Biochemist: A tryptophan on the target, a phospholipase D from a Chlamydiia bacterium, lies against several residues of our nanobody. These are the sequences, each numbered sequentially.

Target: MKLIALLIISAFLSAAEVQTYMSPSENVEKALVDAIQNEKKGIKVAIYTFTNKRIAKALVDAKNRGVAVEVLVDPFSVKLGGAVSTLLDADVPVYVYIPEGKNCWTSILHHKFCLFEEMKGVWTGSYNFTYKAENSNSENAVLITGDEAGYQKFDNEFNTLKSNRTEVVTKKEKTPTIKGND

Starting nanobody: QVQLQESGGGLVQAGGSLRLSCTTSGLIDKIRAYSWFRQAPGEEREFVGAINVIVGVTDYADSVKGRFTISRDNAKNTFYLQMNSLKTEDTAVYYCAAGLYNESGYPFDPRYWGQGTQVTVSS

Predicted structure:
């Protein structure tokens, strides 16, 4: 039975690695911008509040390099305008979360994550893409790599939300078209 | 502060229709959703319906689906409850309410309420 070696085991040298960041003591914005700048295949973003123009510019620059960029936001970020407008002006696809059925007035997209396709990286934590998250709130973020199952779970969440719970945001009409009144 | 004022209540026969209005003022840029609630004497206040002001999705209590419709007129800062096929069970004080956005996403209850308008449906 010598083959056991194959053990397989080996397969388990793929332990996940976690890089950690804390604001305001560390520059979390730079860490995220650097991760965006290094990605070469695809970036998916799901975020509640997005007003940070440097992060928006980094996503635009990634799209201009040929990286597939998709951004999923809460209606609050569409109402705020500035970062979403920057993305739309650059033809970055933006999708807005649609609260479903019961409690349409209380449900929000509260995620704060990015997926990096080439590195199979998951960026997540409490850090909204805002000036306050960088400079005054106490926030955390992590970048997880080497966890394929975890990456896939976040990717499934993103795709499910995009397909079932969002609508496309267009440039000239920052408010998406929906069924219903008015 | 958000201020809300209902109007359009009154007496109507069963099977009839009424249209309630809610006019808003104040921090309207922060409003996430408008909602209607109602309260019959001796009952708890119950949800009737709501609209998300950014994406326009509506929701209704099962008891009013198909009979009541929420709409809005952004130019007048007014939203409406169109009540059709009214029943005696719809007799209540109707309140409009508003919930706000904030950066953290919490808290999320309706925080601002109107004074209410009486709707009475007679048989």
């Amino acid at each position: 039975m010598k083959l056991i070696a194959l053990l397989i085991i080996s397969a388990f040298l793929s332990a996940a690695e976690v890089q950690t960041y804390m604001s305001p003591s560390e520059n979390v914005e730079k860490a995220l911008v650097d991760a965006i700048q290094n990605e070469k295949k695809g970036i998916k973003v799901a975020i509640y509040t997005f007003t940070n123009k440097r992060i928006a510019k980094a996503l635009v620059d990634a799209k201009n390099r040929g990286v597939a960029v998709e951004v999923l936001v809460d209606p609050f970020s569409v109402k705020l305008g500035g970062a979403v407008s920057t993305l739309l002006d650059a033809d970055v696809p933006v999708y807005v979360y649609i609260p479903e059925g019961k409690n349409c007035w209380t449900s929000i997209l509260h995620h704060k994550f990015c997926l990096f396709e080439e590195m199979k990286g998951v960026w997540t934590g409490s850090y909204n893409f805002t000036y306050k998250a960088e400079n005054s709130n106490s926030e955390n973020a992590v970048l997880i790599t080497g966890d394929e199952a975890g990456y896939q779970k976040f990717d499934n969440e993103f795709n499910t939300l995009k397909s079932n719970r969002t609508e496309v945001v267009t440039k000239k009409e920052k408010t998406p078209t929906i069924k219903g009144n008015d | 502060q958000v201020q809300l004022q209902e109007s359009g209540g009154g007496l109507v026969q069963a099977g009839g229709s009424l249209r309630l209005s809610c006019t808003t003022s104040g921090l309207i840029d922060k409003i996430r959703a408008y909602s209607w609630f109602r309260q019959a004497p001796g009952e708890e206040r119950e949800f009737v319906g709501a609209i998300n002001v950014i994406v326009g999705v509506t929701d209704y209590a099962d008891s009013v689906k198909g009979r009541f419709t929420i709409s809005r007129d952004n130019a007048k800062n007014t939203f409406y409850l169109q009540m059709n096929s009214l029943k005696t069970e719809d007799t209540a004080v109707y309140y409009c309410a508003a919930g706000l956005y904030n950066e953290s996403g919490y808290p999320f209850d309706p925080r601002y309420w109107g004074q209410g308008t009486q709707v009475t449906v007679s048989s």

Structural biologist: That is target W105. Every structure and binding change here is computed by a model, not measured.

Biochemist: Take the nanobody mutant with R to G at position 32, S to G at 104 and F to Y at 108.

Structural biologist: R32 hydrogen-bonds to the backbone of target W105 and S107, S104 has a backbone bond to H110, and F108 rests on W105 and T106. Predicted binding is sharply reduced. No reliable pose emerges, so I cannot single out a cause.

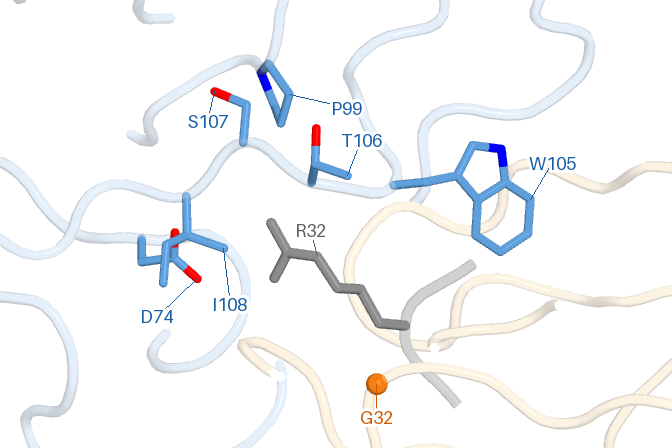
R to G at position 32 near target W105, S107 and I108, with the old side chain gray, the new orange and the target blue. Dashes in these pictures mark polar contacts in a single prediction; the text goes by what most predictions agree on, which may be fewer bonds.

Biochemist: What about I to Y at position 54, D to E at 59 and D to N at 109?

Structural biologist: I54 lies against target P75 and K79, D59 bonds to the backbone of K102 and N103, and D109 grazes W105. This mutant comes out far behind in the prediction, again with no trustworthy pose to explain it.

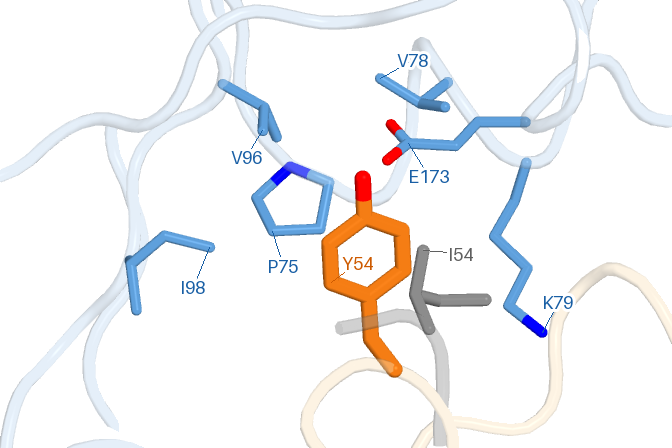
I to Y at position 54 near target P75, V78 and K79.

Biochemist: And G to R at position 99, in CDR3?

Structural biologist: The glycine makes no lasting contact. Predicted binding is improved, giving a new best design so far. R99 hydrogen-bonds to the backbone of target T106, and the nanobody's R111 replaces P110 against W105. Arginine's reach probably lets it satisfy an exposed carbonyl.

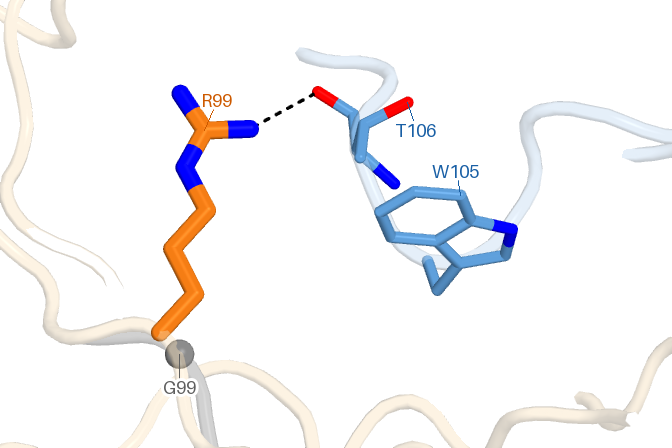
G to R at position 99 beside target W105 and T106.

Biochemist: Keeping R99, what does A to M at position 50 do?

Structural biologist: A50, in CDR2, touches target W105. The mutant is less likely to bind, by the model. Methionine also reaches C104, but the nanobody's D59 loses its bond to K102, so the extra bulk may disturb its neighbours.

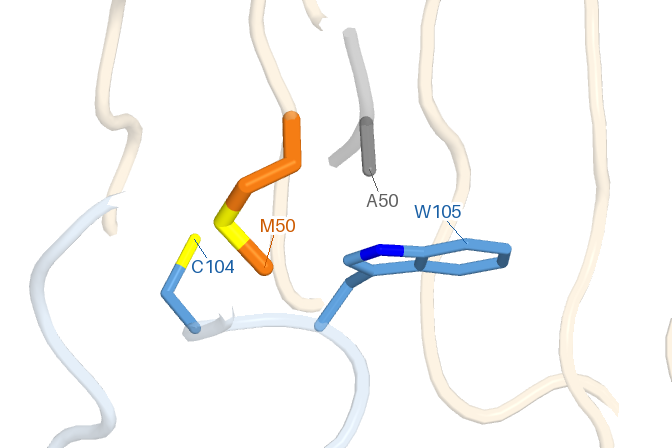
A to M at position 50 beside target C104 and W105.

Biochemist: Suppose we combine K to E at position 30, I to V at 54 and E to P at 103.

Structural biologist: K30 brushes target K79, I54 contacts P75 and K79, and E103 hydrogen-bonds to T49, N128 and T130. Predicted binding is reduced. The pose shifts: V54 adds V78, E30 has no stable partner, and P103 only skims the surface. Losing those hydrogen bonds could matter, but the mutations are not separated.

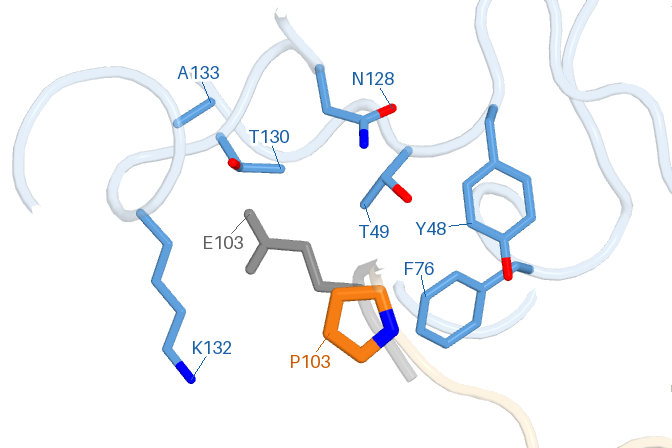
E to P at position 103 near target T49, N128, T130 and K132.

Biochemist: How about Y to P at position 101?

Structural biologist: This CDR3 tyrosine leans on target F76 and K79. The mutant falls behind in the prediction. Proline keeps only F76, and the nanobody's R111 leaves W105. A broad aromatic ring probably covers this patch better, and proline may also bend the loop.

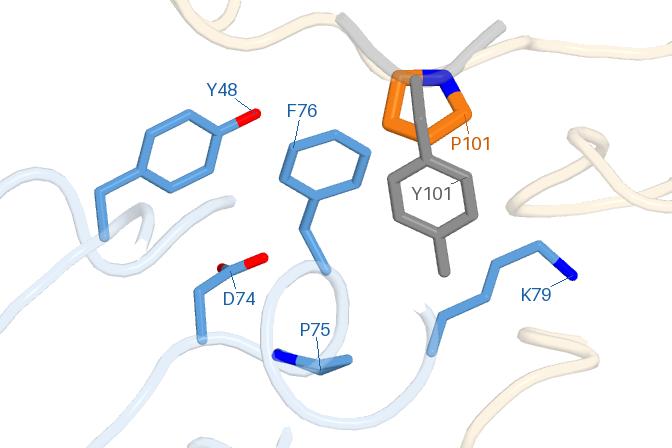
Y to P at position 101 near target P75, F76 and K79.

Biochemist: In CDR2, consider N to H at position 52, I to V at 54 and T to I at 58.

Structural biologist: N52 grazes target P99 and C104, I54 still meets P75 and K79, and T58 brushes C104. The mutant comes out ahead in the prediction, and all three mutations carry forward. In a shifted pose, H52 sits against I98 and C104, V54 adds V78, and I58 hardly touches the target. Framework F47 gains G101, K102 and C104. Closer nonpolar packing may explain it, though no single mutation can take the credit.

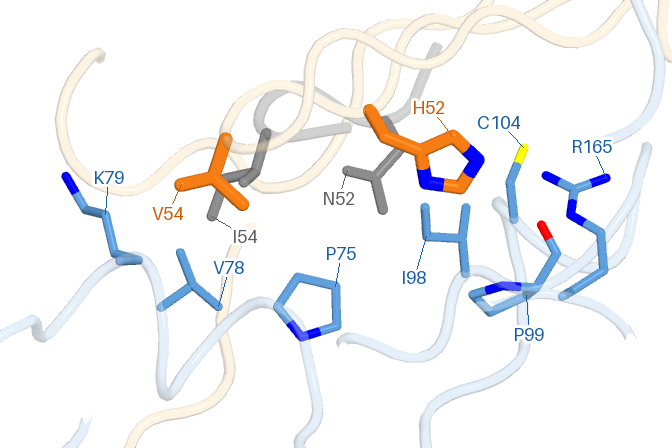
I to V at position 54 and N to H at 52 near target P75, V78, I98 and C104.

Biochemist: From there, S to D at position 35?

Structural biologist: S35, in CDR1, lies against target W105. Predicted binding is reduced. Aspartate makes no stable contact, the pose moves, framework F37 loses W105, and R32 loses its salt bridge to target D74. A charge beside that greasy ring is probably costly.

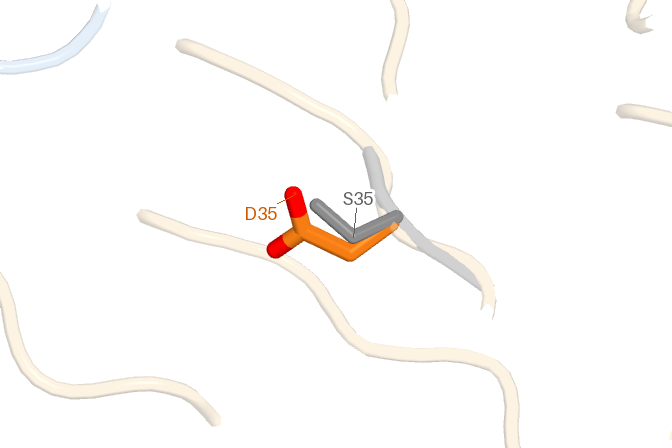
S to D at position 35, with the old binder laid onto the new pose and no target residue close enough to draw.

Biochemist: What of V to S at position 55, R to K at 99 and D to G at 109?

Structural biologist: V55 contacts target V96 and I98, R99 now bonds to the backbone of C104, W105 and S107, and D109 grazes Y48 and I108. By the model, this mutant is much less likely to bind. The pose shifts, S55 barely reaches its partners, G109 holds nothing, and K99 touches W105 without those bonds. Lysine lacks arginine's spread of donors, a plausible but unisolated cause.

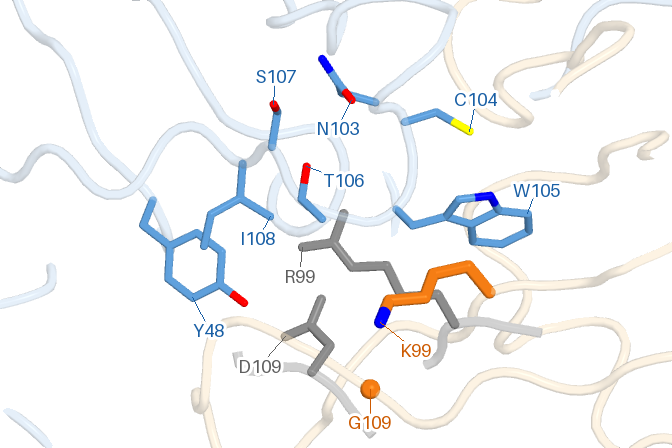
R to K at position 99 and D to G at 109 near target C104, W105, S107 and I108.

Biochemist: And N to D at position 102?

Structural biologist: N102, in CDR3, has a backbone hydrogen bond to target Y48. Predicted binding is improved, making this the best design so far. D102 keeps that bond, while H52 gains target P99 and Y106 gains T106. The new charge has no evident partner, so any effect may be indirect.

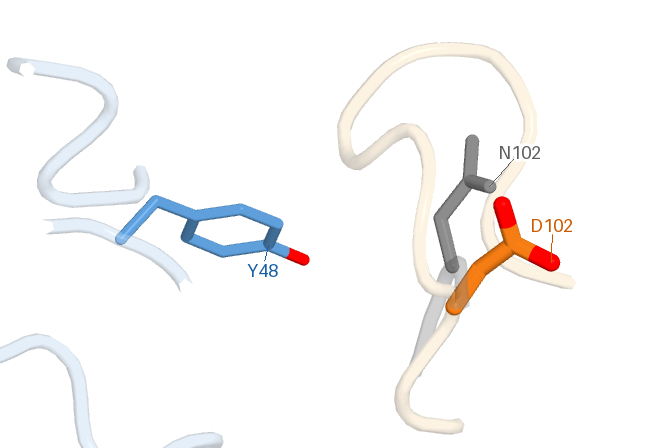
N to D at position 102 beside target Y48.

Biochemist: With D102 in place, how does Y to S at position 106 fare?

Structural biologist: The tyrosine rests on target T106. Its replacement comes out behind in the prediction. Serine only brushes Y48, D102 loses its bond there, and E103 loses a salt bridge to target K132. The ring may help brace CDR3.

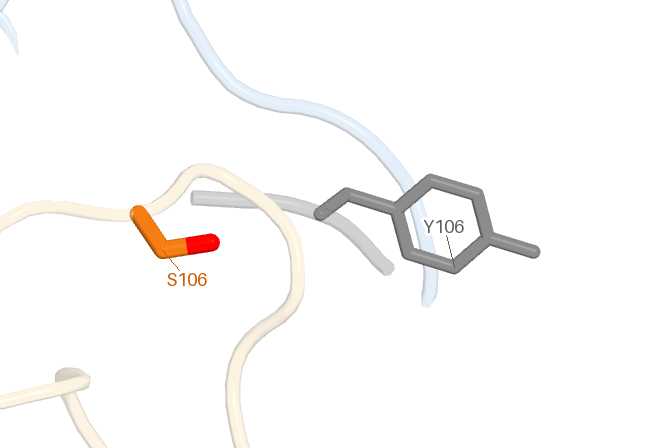
Y to S at position 106, with the old binder laid onto the new pose and no target residue close enough to draw.

Biochemist: What about S to E at position 35?

Structural biologist: Here S35 only grazes target C104 and W105. Predicted binding is greatly reduced. Glutamate scarcely touches W105, the pose shifts, and the F37 contact and R32 salt bridge vanish, as with aspartate. Acids seem unwelcome here.

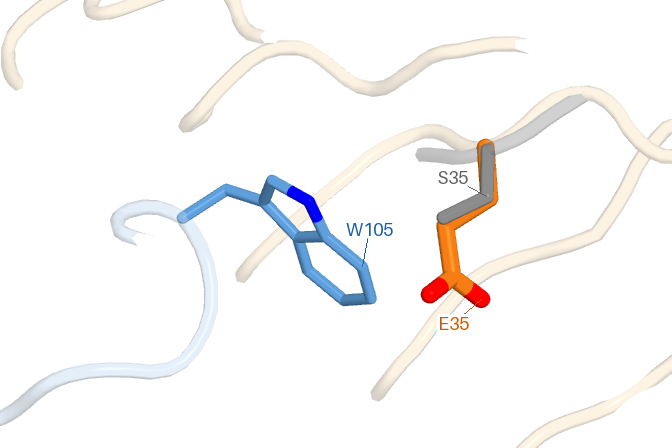
S to E at position 35 beside target W105.

Biochemist: Now K to E at position 30, E to P at 103 and F to G at 108.

Structural biologist: K30 and F108 have no lasting contacts in this pose, while E103 pairs with target K132. Predicted binding is essentially unchanged, and the mutations are not kept. E30 forms a salt bridge with K79, P103 meets F76, and G108 stays free. The new pairing may offset the lost one.

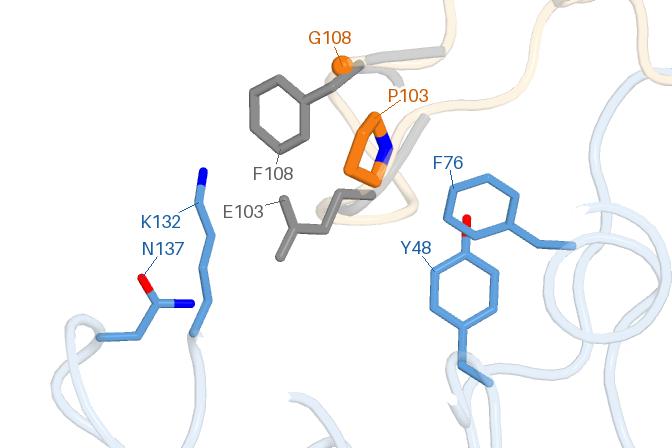
E to P at position 103 and F to G at 108 near target Y48, F76 and K132.

Biochemist: And E to F at position 103, alone?

Structural biologist: Again the glutamate starts out paired with target K132. The model makes this mutant less likely to bind. Phenylalanine reaches F76 and L80, but the salt bridge goes, as do S104's bond to H110 and Y106's contact with T106. The nonpolar gain apparently cannot repay those losses.

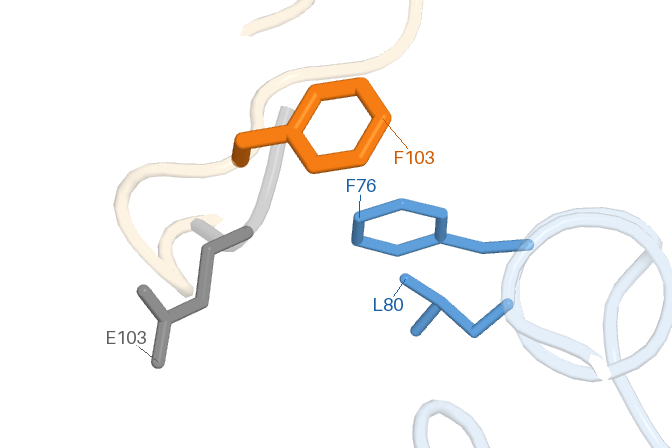
E to F at position 103 near target F76 and L80.

Biochemist: What does D to F at position 59 do?

Structural biologist: D59 touches target G101 and forms a salt bridge with R165. Predicted binding is reduced. F59 lies against K102 in a shifted pose, and F47 loses G101 and C104. This basic patch probably prefers an acid.

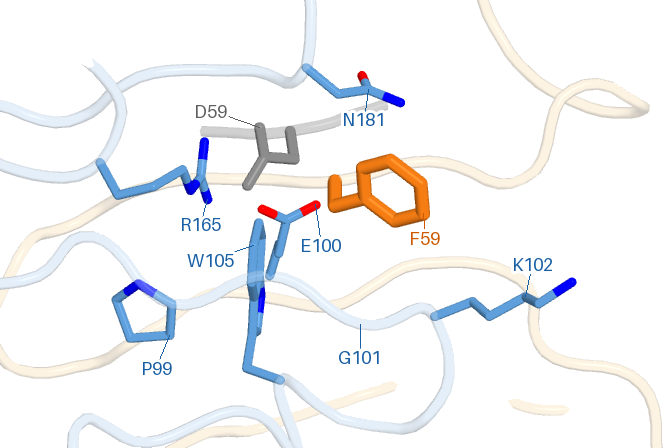
D to F at position 59 near target G101, K102 and R165.

Biochemist: Which design is best overall?

Structural biologist: The one carrying H52, V54, I58, R99 and D102. It comes out far ahead of the start in the prediction, with a moderately confident interface.

Its sequence: QVQLQESGGGLVQAGGSLRLSCTTSGLIDKIRAYSWFRQAPGEEREFVGAIHVVVGVIDYADSVKGRFTISRDNAKNTFYLQMNSLKTEDTAVYYCAARLYDESGYPFDPRYWGQGTQVTVSS

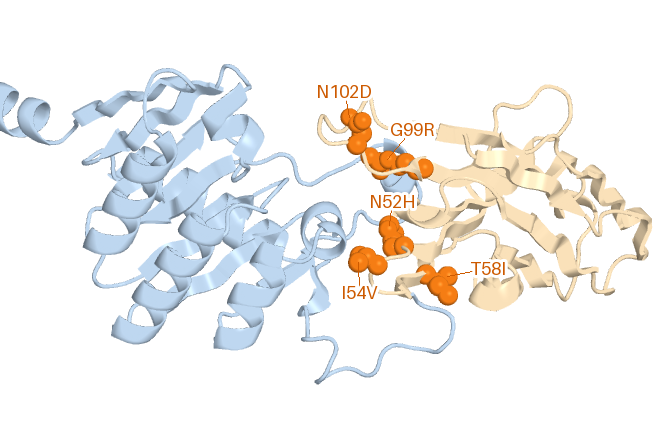
The whole final complex, target pale blue and binder pale orange, with side chains that differ from the start as orange spheres.

Biochemist: So what does this target want from a binder?

Structural biologist: The predictions favor enclosing target W105 with the nanobody's F37, A97, R111 and W113, while an arginine at 99 bonds to the surrounding backbone. They favor H52 and compact nonpolar residues at 54, 55 and 57 along target P75, V78 and I98, plus tyrosines at 101 and 106 and aspartate at 102. Opposite charges pair up around them: R32 with target D74, D59 with R165 and, perhaps replaceably, E103 with K132. They disfavor acids at 35, methionine's bulk at 50, proline at 101, serine at 106, and phenylalanine at 59 or 103.